# Fitting an antibody to Enterocin A Immunity

How do you hold a surface where aromatic rings, charged side chains and exposed loop backbone lie side by side? Rings invite nonpolar company, while charges and backbone need polar partners when water is displaced. That is the problem this site on the Enterocin A Immunity protein poses for our antibody Fv. All the structures and effects here come from computation, and real binding may differ.

The target: MKDIKILKTQYQILLDNLIHYGDKSNIPQIQTIKYILNLLDSNPDMTQIKTMNESLYPPRGGLGEFYVWDDDYDKRIDLNEPIDKAKSITWEILMKD

The starting antibody: VH: QVQLQQPGAELVKPGASVKLSCKASGYISPKDEIHWVKQRPGRGLEWIGRIALNGFNRKYNEKFKSKATLTVDKPSSTAYMQLSSLTSEDSAVYYCARDGSGKEGAMGYWGQGTTLTVSS VL: QAVVTQESALTTSPGETVTLTCRSSTGAITDSHNLNWVQEKPDHLFTGLIGGISNRLPGVPARFSGSLIGDKAALTITGAQTEDEAIYFCALEIYGHWVFGGGTKLTVL

Computed backbone of the complex, before any changes:
Amino acid sequence: MKDIKILKTQYQILLDNLIHYGDKSNIPQIQTIKYILNLLDSNPDMTQIKTMNESLYPPRGGLGEFYVWDDDYDKRIDLNEPIDKAKSITWEILMKD
Amino acid sequence: QVQLQQPGAELVKPGASVKLSCKASGYISPKDEIHWVKQRPGRGLEWIGRIALNGFNRKYNEKFKSKATLTVDKPSSTAYMQLSSLTSEDSAVYYCARDGSGKEGAMGYWGQGTTLTVSS
Amino acid sequence: QAVVTQESALTTSPGETVTLTCRSSTGAITDSHNLNWVQEKPDHLFTGLIGGISNRLPGVPARFSGSLIGDKAALTITGAQTEDEAIYFCALEIYGHWVFGGGTKLTVL
């Protein structure tokens, strides 16, 4: 229950940042996150969501390579802090078993 | 007191793949980034890419995008670089390096390097 | 294609002040850039000296300092020691990629 609310918030953060800063190569992750959010609004299968979360991090591309670049180091850290946190929190909740 | 441990040498045949390891020890943050650097005599240093020890935030030099794959084993704090379709041009010393403060992205701490020899 | 340029070699003597420079083909190096100085001693012994233009890393002797001089980054060794004979690389983060200079061989005679 509490985890579902946290997951919804963090996936929404990821989705918003992918839409704003991402490119064409991130469309699969955008579609997957939209589907996860729909499942979290209903009777979610957490095993299915875990599998879908894993699919966001392929060996090449995916969320593992999604990072907002800015030449100003301080600005870059500020832009990426919520993204890094969302990746970590969703991973921790879903993958800790 | 961070240390980066790399194997000293690898000998492989052309066309094969190799997976080079870089084990971080000491105080380790999941956000710490491991950089990979190639050194050949007379060719200077080439940055290959980076990955955070939490396995996220991978970035590759476009020159190495099809050659190198960066991964992390999070429980052991070990970064890996797999090099594929090896040729003699891949013979080099490969270093891993970590930032010295975690904030500046500085490559302050370096491993001793793995000497890769690709020989038929 | 970004190119980072350093002097190929410099010679100094013990006790002298020497300055190594680092220039980018993409424009002026500024304090918003992320630039490192790294020392290579014999047997592939690499040690970071300076991060973020001027931040001396822990354990680095005070004689090493980083700065900006005009459009270039600079590493200054004030009172060079014979043990400072090494190759010095600058590395600049440009558009999310790190680019190394060719390295400066410093000889201390």
């Amino acid at each position: 229950m509490k985890d579902i609310k946290i997951l919804k918030t963090q996936y929404q953060i990821l989705l918003d940042n992918l839409i704003h800063y991402g490119d064409k190569s991130n469309i699969p992750q955008i579609q997957t996150i939209k589907y996860i959010l729909n499942l979290l609004d209903s009777n979610p299968d957490m095993t299915q969501i875990k599998t879908m979360n894993e699919s966001l991090y392929p060996p090449r591309g995916g969320l593992g390579e999604f990072y907002v670049w800015d030449d100003d180091y301080d600005k870059r850290i500020d832009l990426n802090e919520p993204i890094d946190k969302a990746k970590s929190i969703t991973w921790e909740i879903l993958m800790k078993d | 007191q961070v240390q980066l441990q790399q194997p000293g040498a690898e000998l492989v045949k052309p066309g094969a793949s190799v997976k080079l390891s870089c084990k971080a020890s000491g105080y380790i943050s999941p956000k710490d980034e491991i950089h990979w650097v190639k050194q050949r005599p007379g060719r200077g240093l080439e940055w290959i890419g980076r990955i955070a020890l939490n396995g996220f935030n991978r970035k590759y030099n476009e020159k190495f995008k099809s050659k190198a794959t960066l991964t992390v084993d999070k429980p052991s704090s070990t970064a890996y670089m797999q090099l594929s379709s090896l040729t003699s041009e891949d013979s080099a010393v490969y270093y891993c390096a970590r930032d010295g403060s975690g904030k500046e992205g500085a490559m302050g701490y370096w491993g001793q390097g793995t000497t890769l020899t690709v020989s038929s | 294609q970004a190119v980072v340029t350093q002097e190929s070699a410099l010679t100094t003597s013990p006790g002298e002040t020497v300055t190594l420079t680092c220039r980018s083909s993409t424009g002026a190096i500024t304090d918003s850039h992320n630039l490192n100085w790294v020392q290579e001693k014999p047997d592939h012994l690499f040690t970071g000296l300076i991060g973020g233009i001027s931040n001396r890393l822990p354990g680095v002797p005070a004689r090493f300092s980083g700065s900006l001089i005009g459009d270039k980054a600079a590493l200054t060794i004030t009172g060079a020691q014979t043990e400072d004979e090494a190759i010095y690389f600058c590395a600049l983060e440009i558009y999310g990629h790190w680019v190394f200079g060719g390295g400066t061989k410093l000889t201390v005679l």

Numbering runs sequentially along each chain. We compare each design with the parent sequence, meaning the best so far.

## Heavy-chain N57F and light-chain Y95G

We alter the antibody by heavy-chain N57F and light-chain Y95G, and its predicted grip tightens. In CDR-H2, N57 hydrogen-bonds to target G64, D84 and K87 and lies against Y67; phenylalanine keeps only the Y67 contact. In CDR-L3, tyrosine and glycine both merely graze the target. Ring packing may outweigh the lost bonds, or removing the tyrosine may help. We cannot separate the two, and both carry forward.

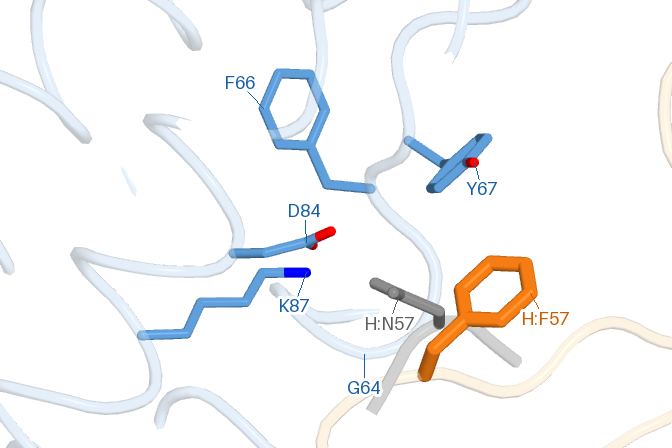
Heavy-chain N57F near target G64, Y67, D84 and K87, with the old side chain gray, the new one orange and target residues blue. These views use one predicted model apiece and draw its polar contacts as dashes; the description keeps to bonds found in a majority of the models.

## Light-chain E93W

With light-chain E93W in place, the antibody is predicted to fall far behind the parent sequence. This CDR-L3 glutamate forms a salt bridge with target R76. Tryptophan removes the charge and adds bulk, either of which could explain why no reliable pose emerges. We keep E93.

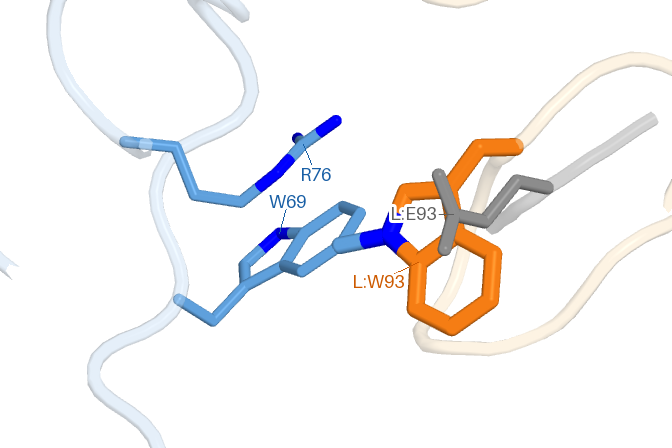
Light-chain E93W beside target W69 and R76.

## Heavy-chain F56L

With heavy-chain F56L, we expect binding to increase. The CDR-H2 phenylalanine rests against target Y57, K87, S88 and W91, its backbone hydrogen-bonded to K87. Leucine keeps everything except the S88 contact. A smaller, more flexible hydrophobe perhaps settles more easily here, and L56 joins the parent sequence.

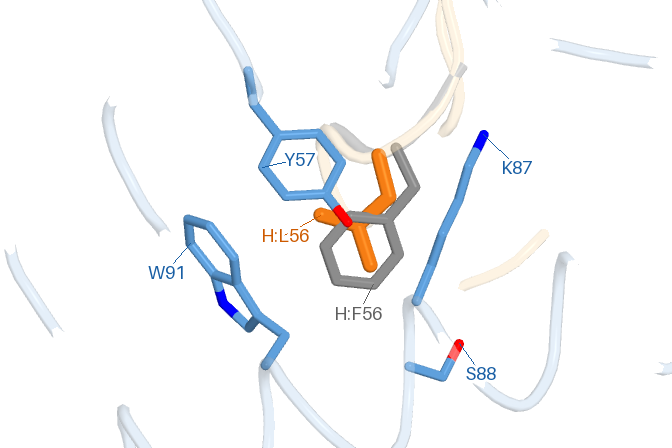
Heavy-chain F56L among target Y57, K87, S88 and W91.

## Light-chain G96F

Light-chain G96F weakens predicted binding. The CDR-L3 glycine only brushes target W69, whereas phenylalanine reaches Y67, V68, W69 and R76. So more contact need not be better: the ring may crowd this patch, or the loop may strain to hold it. We leave it behind.

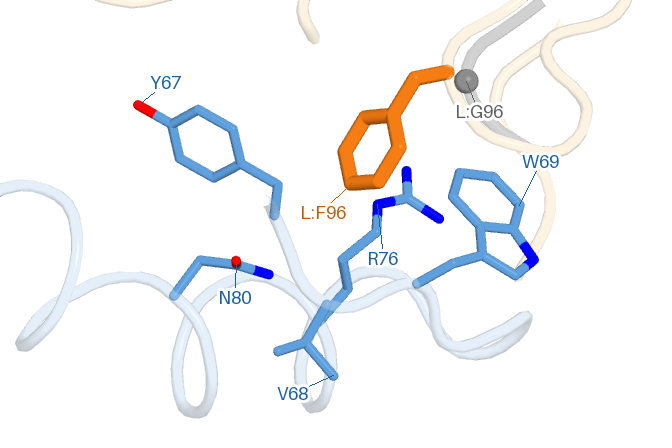
Light-chain G96F with target Y67, V68, W69, R76 and N80.

## Heavy-chain L56I and light-chain G96L

Set heavy-chain L56I plus light-chain G96L against the parent sequence, and the parent has a large predicted advantage. No dependable pose remains to inspect. Isoleucine branches nearer the backbone, which might disturb the fit against target Y57, K87 and W91, while leucine adds bulk beside target W69. Either could be responsible, and neither stays.

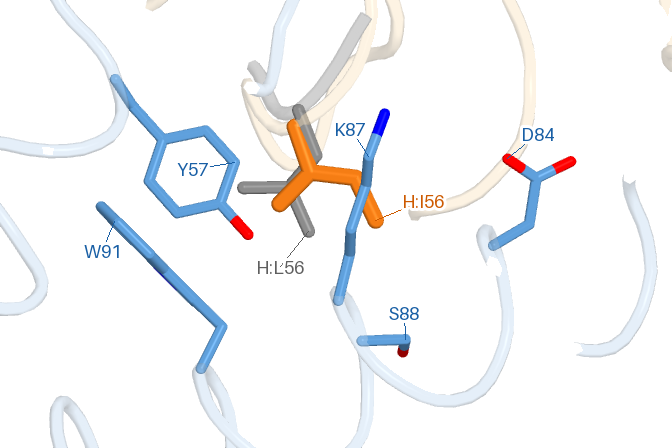
Heavy-chain L56I near target Y57, K87, S88 and W91.

## Heavy-chain R58Y and light-chain G96A

The design with heavy-chain R58Y and light-chain G96A is expected to bind more strongly than the parent sequence. The CDR-H2 arginine touches target P59 and makes a backbone bond with G64. Tyrosine keeps that bond, adds one to the backbone of target P58, and lies against G64 and E65. Alanine's methyl meets target Y67, and heavy-chain K59 now engages target E65. Either mutation could help, and we keep both.

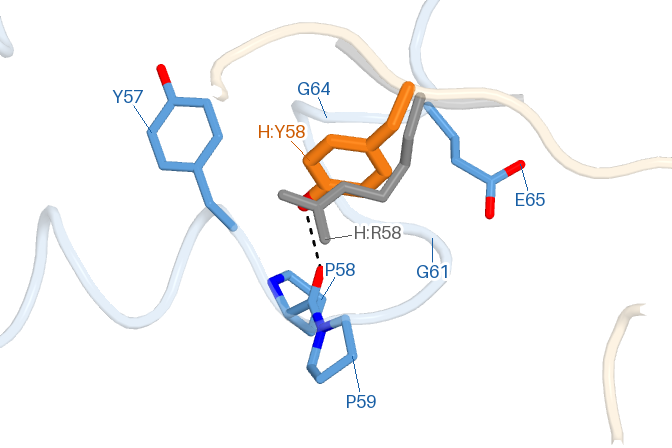
Heavy-chain R58Y alongside target P58, P59, G64 and E65.

## Heavy-chain D99Y

Next we introduce heavy-chain D99Y, and the modelled grip tightens. The CDR-H3 aspartate has no consistent target contact, and tyrosine only skims target Y73. That hardly explains the gain, though the ring might help shape its own loop. Y99 carries forward.

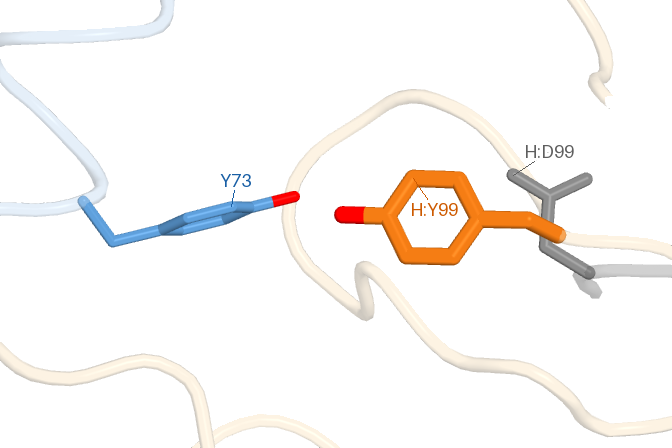
Heavy-chain D99Y near target Y73.

## Light-chain E93L and A96Y

Carrying light-chain E93L and A96Y, the antibody is predicted to underperform the parent sequence badly. Leucine still touches target W69 but loses the salt bridge to R76. Tyrosine extends alanine's contact with target Y67 to W69 and hydrogen-bonds to the Y67 backbone. Lost charge and added bulk are both suspects, and we discard the pair.

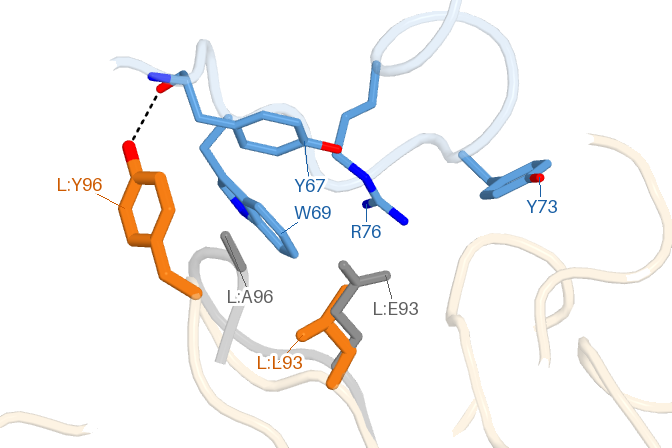
Light-chain E93L and A96Y with target Y67, W69, Y73 and R76.

## Heavy-chain K103I

With heavy-chain K103I, expected binding stays about level. Lysine and isoleucine both sit at the margin of target Y73, suggesting that this CDR-H3 side chain contributes little. The parent sequence keeps its lysine.

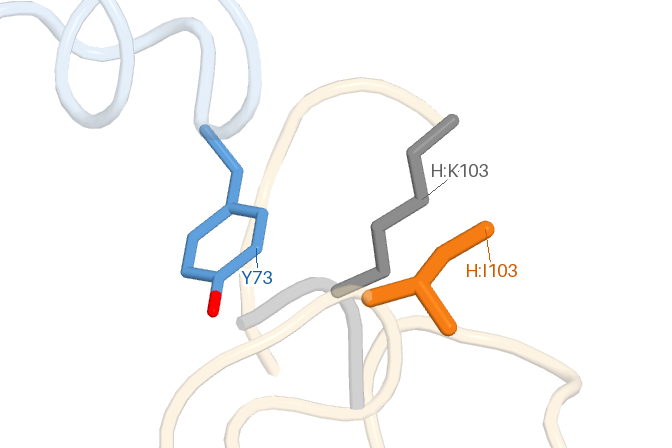
Heavy-chain K103I near target Y73.

## Heavy-chain Y58Q and light-chain G95V

Heavy-chain Y58Q with light-chain G95V greatly weakens predicted binding. Glutamine holds on to target G64 but loses P58 and E65, and heavy-chain Y60 loses its bond to the backbone of target P59. Valine presses on target W69, which glycine only grazes. A looser hold on the loop or crowding could be the cause, and we keep neither mutation.

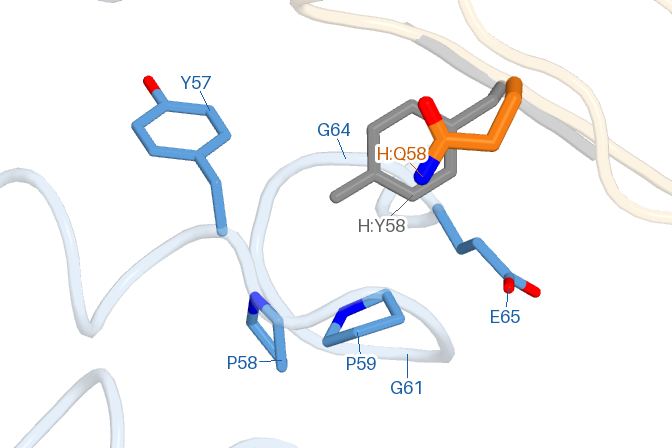
Heavy-chain Y58Q beside target P58, P59, G64 and E65.

## Heavy-chain L56F

Comparing heavy-chain L56F with the parent sequence, the prediction strongly favors the parent. Phenylalanine regains target S88 and retains leucine's other contacts, so contacts alone do not explain the drop. Still, leucine now comes out ahead in two backgrounds, and it stays.

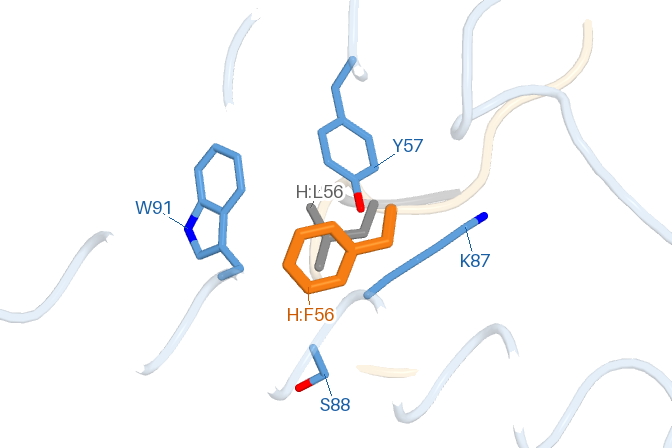
Heavy-chain L56F among target Y57, K87, S88 and W91.

## Heavy-chain K103M and light-chain E93M

The design with heavy-chain K103M and light-chain E93M should, by prediction, bind much more weakly. It has no trustworthy pose. Since heavy-chain position 103 tolerates isoleucine, the likelier cause is that neutral methionine cannot replace the salt bridge from light-chain E93 to target R76. We drop both.

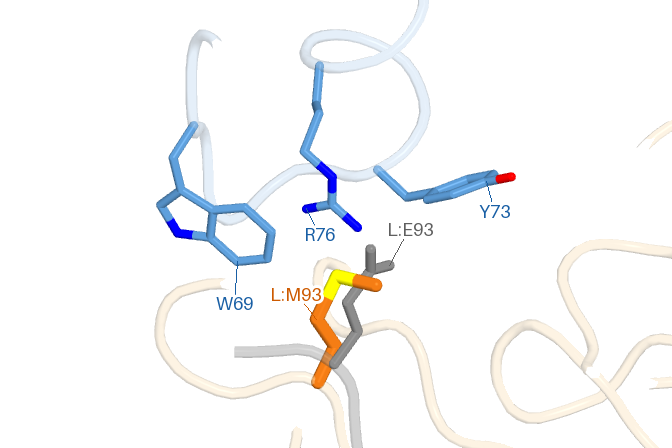
Light-chain E93M, overlaid on the earlier design's pose, with target W69, Y73 and R76.

## Heavy-chain K59Y and Y99S

We change the antibody by heavy-chain K59Y and Y99S, and its computed grip loosens sharply. Tyrosine at 59 still touches target E65, but lacks lysine's bond to that backbone and its complementary charge. Serine at 99 gives up the faint contact with target Y73. Both losses may matter, and the parent sequence stands.

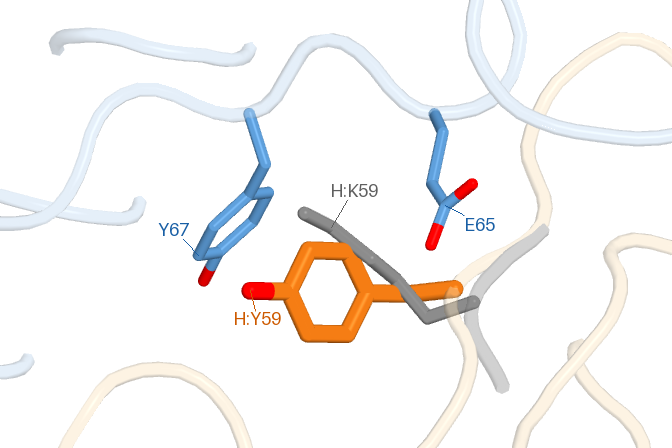
Heavy-chain K59Y beside target E65 and Y67.

## Heavy-chain Y58S

With heavy-chain Y58S, the antibody is predicted to trail the parent sequence. Serine keeps only the backbone bond with target G64, and heavy-chain K59 and Y60 lose their bonds to the backbone of target E65 and P59. New CDR-L3 contacts with target W69 and D71 apparently cannot compensate. We keep tyrosine.

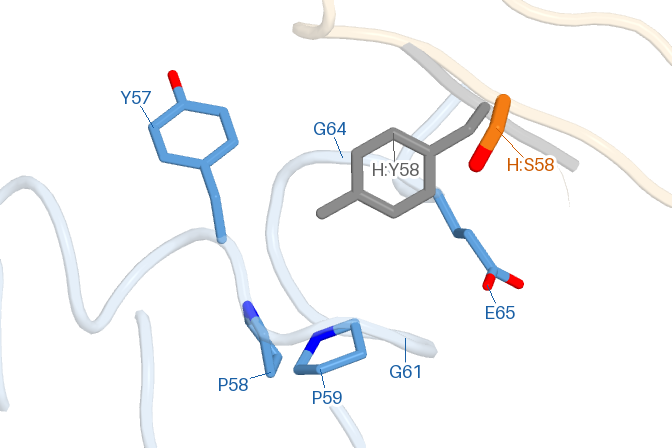
Heavy-chain Y58S beside target P58, P59, G64 and E65.

## Heavy-chain Y58R

Under heavy-chain Y58R, we expect binding to decrease. Arginine touches target P59 and keeps the G64 backbone bond, but loses the P58 bond and the packing against G64 and E65. This isolates one half of the earlier pairing with light-chain G96A, showing that tyrosine contributes in its own right. It stays.

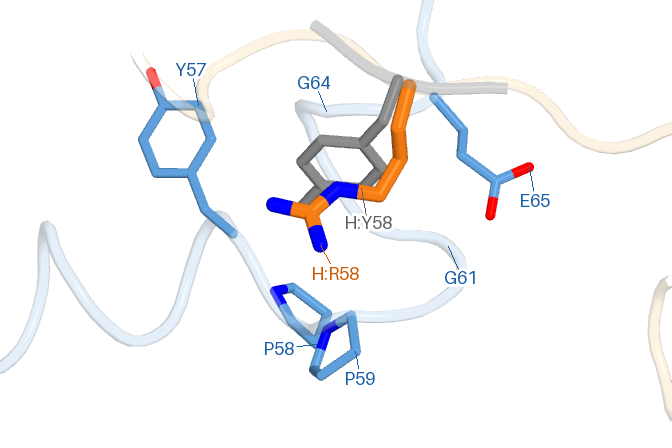
Heavy-chain Y58R beside target P58, P59, G64 and E65.

## What this target wants

The best design carries heavy-chain F56L, N57F, R58Y and D99Y with light-chain Y95G and G96A. It is predicted to bind far better than the starting antibody, through a confidently modelled interface.

Its sequence: VH: QVQLQQPGAELVKPGASVKLSCKASGYISPKDEIHWVKQRPGRGLEWIGRIALNGLFYKYNEKFKSKATLTVDKPSSTAYMQLSSLTSEDSAVYYCARYGSGKEGAMGYWGQGTTLTVSS VL: QAVVTQESALTTSPGETVTLTCRSSTGAITDSHNLNWVQEKPDHLFTGLIGGISNRLPGVPARFSGSLIGDKAALTITGAQTEDEAIYFCALEIGAHWVFGGGTKLTVL

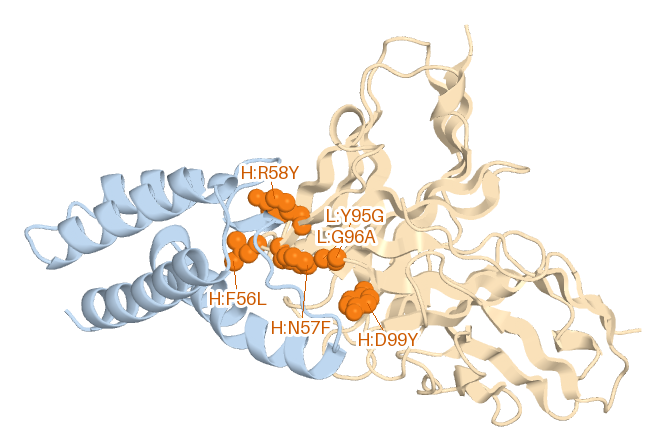
The final complex, with the target pale blue, the antibody pale orange and side chains that differ from the start as orange spheres.

On the heavy chain, the predictions favor leucine at 56, against target Y57, K87 and W91, and tyrosine at 58, where a ring and hydroxyl suit the target loop from P58 to E65. F57 covers target Y67 and K59 engages target E65, though neither is tested alone. Nearby framework residues hold target R60. Around target Y73, CDR-H3 binds mainly through its backbone, with tyrosine preferred at 99 and some freedom at 103.

On the light chain, the predictions favor glutamate at 93, paired with target R76, and small residues at 95 and 96 near target Y67 and W69, although the evidence at 95 comes only from paired mutations. They argue against neutralizing light-chain E93, adding bulk at light-chain 96, replacing heavy-chain Y58, or enlarging heavy-chain L56 to phenylalanine for the sake of extra contact.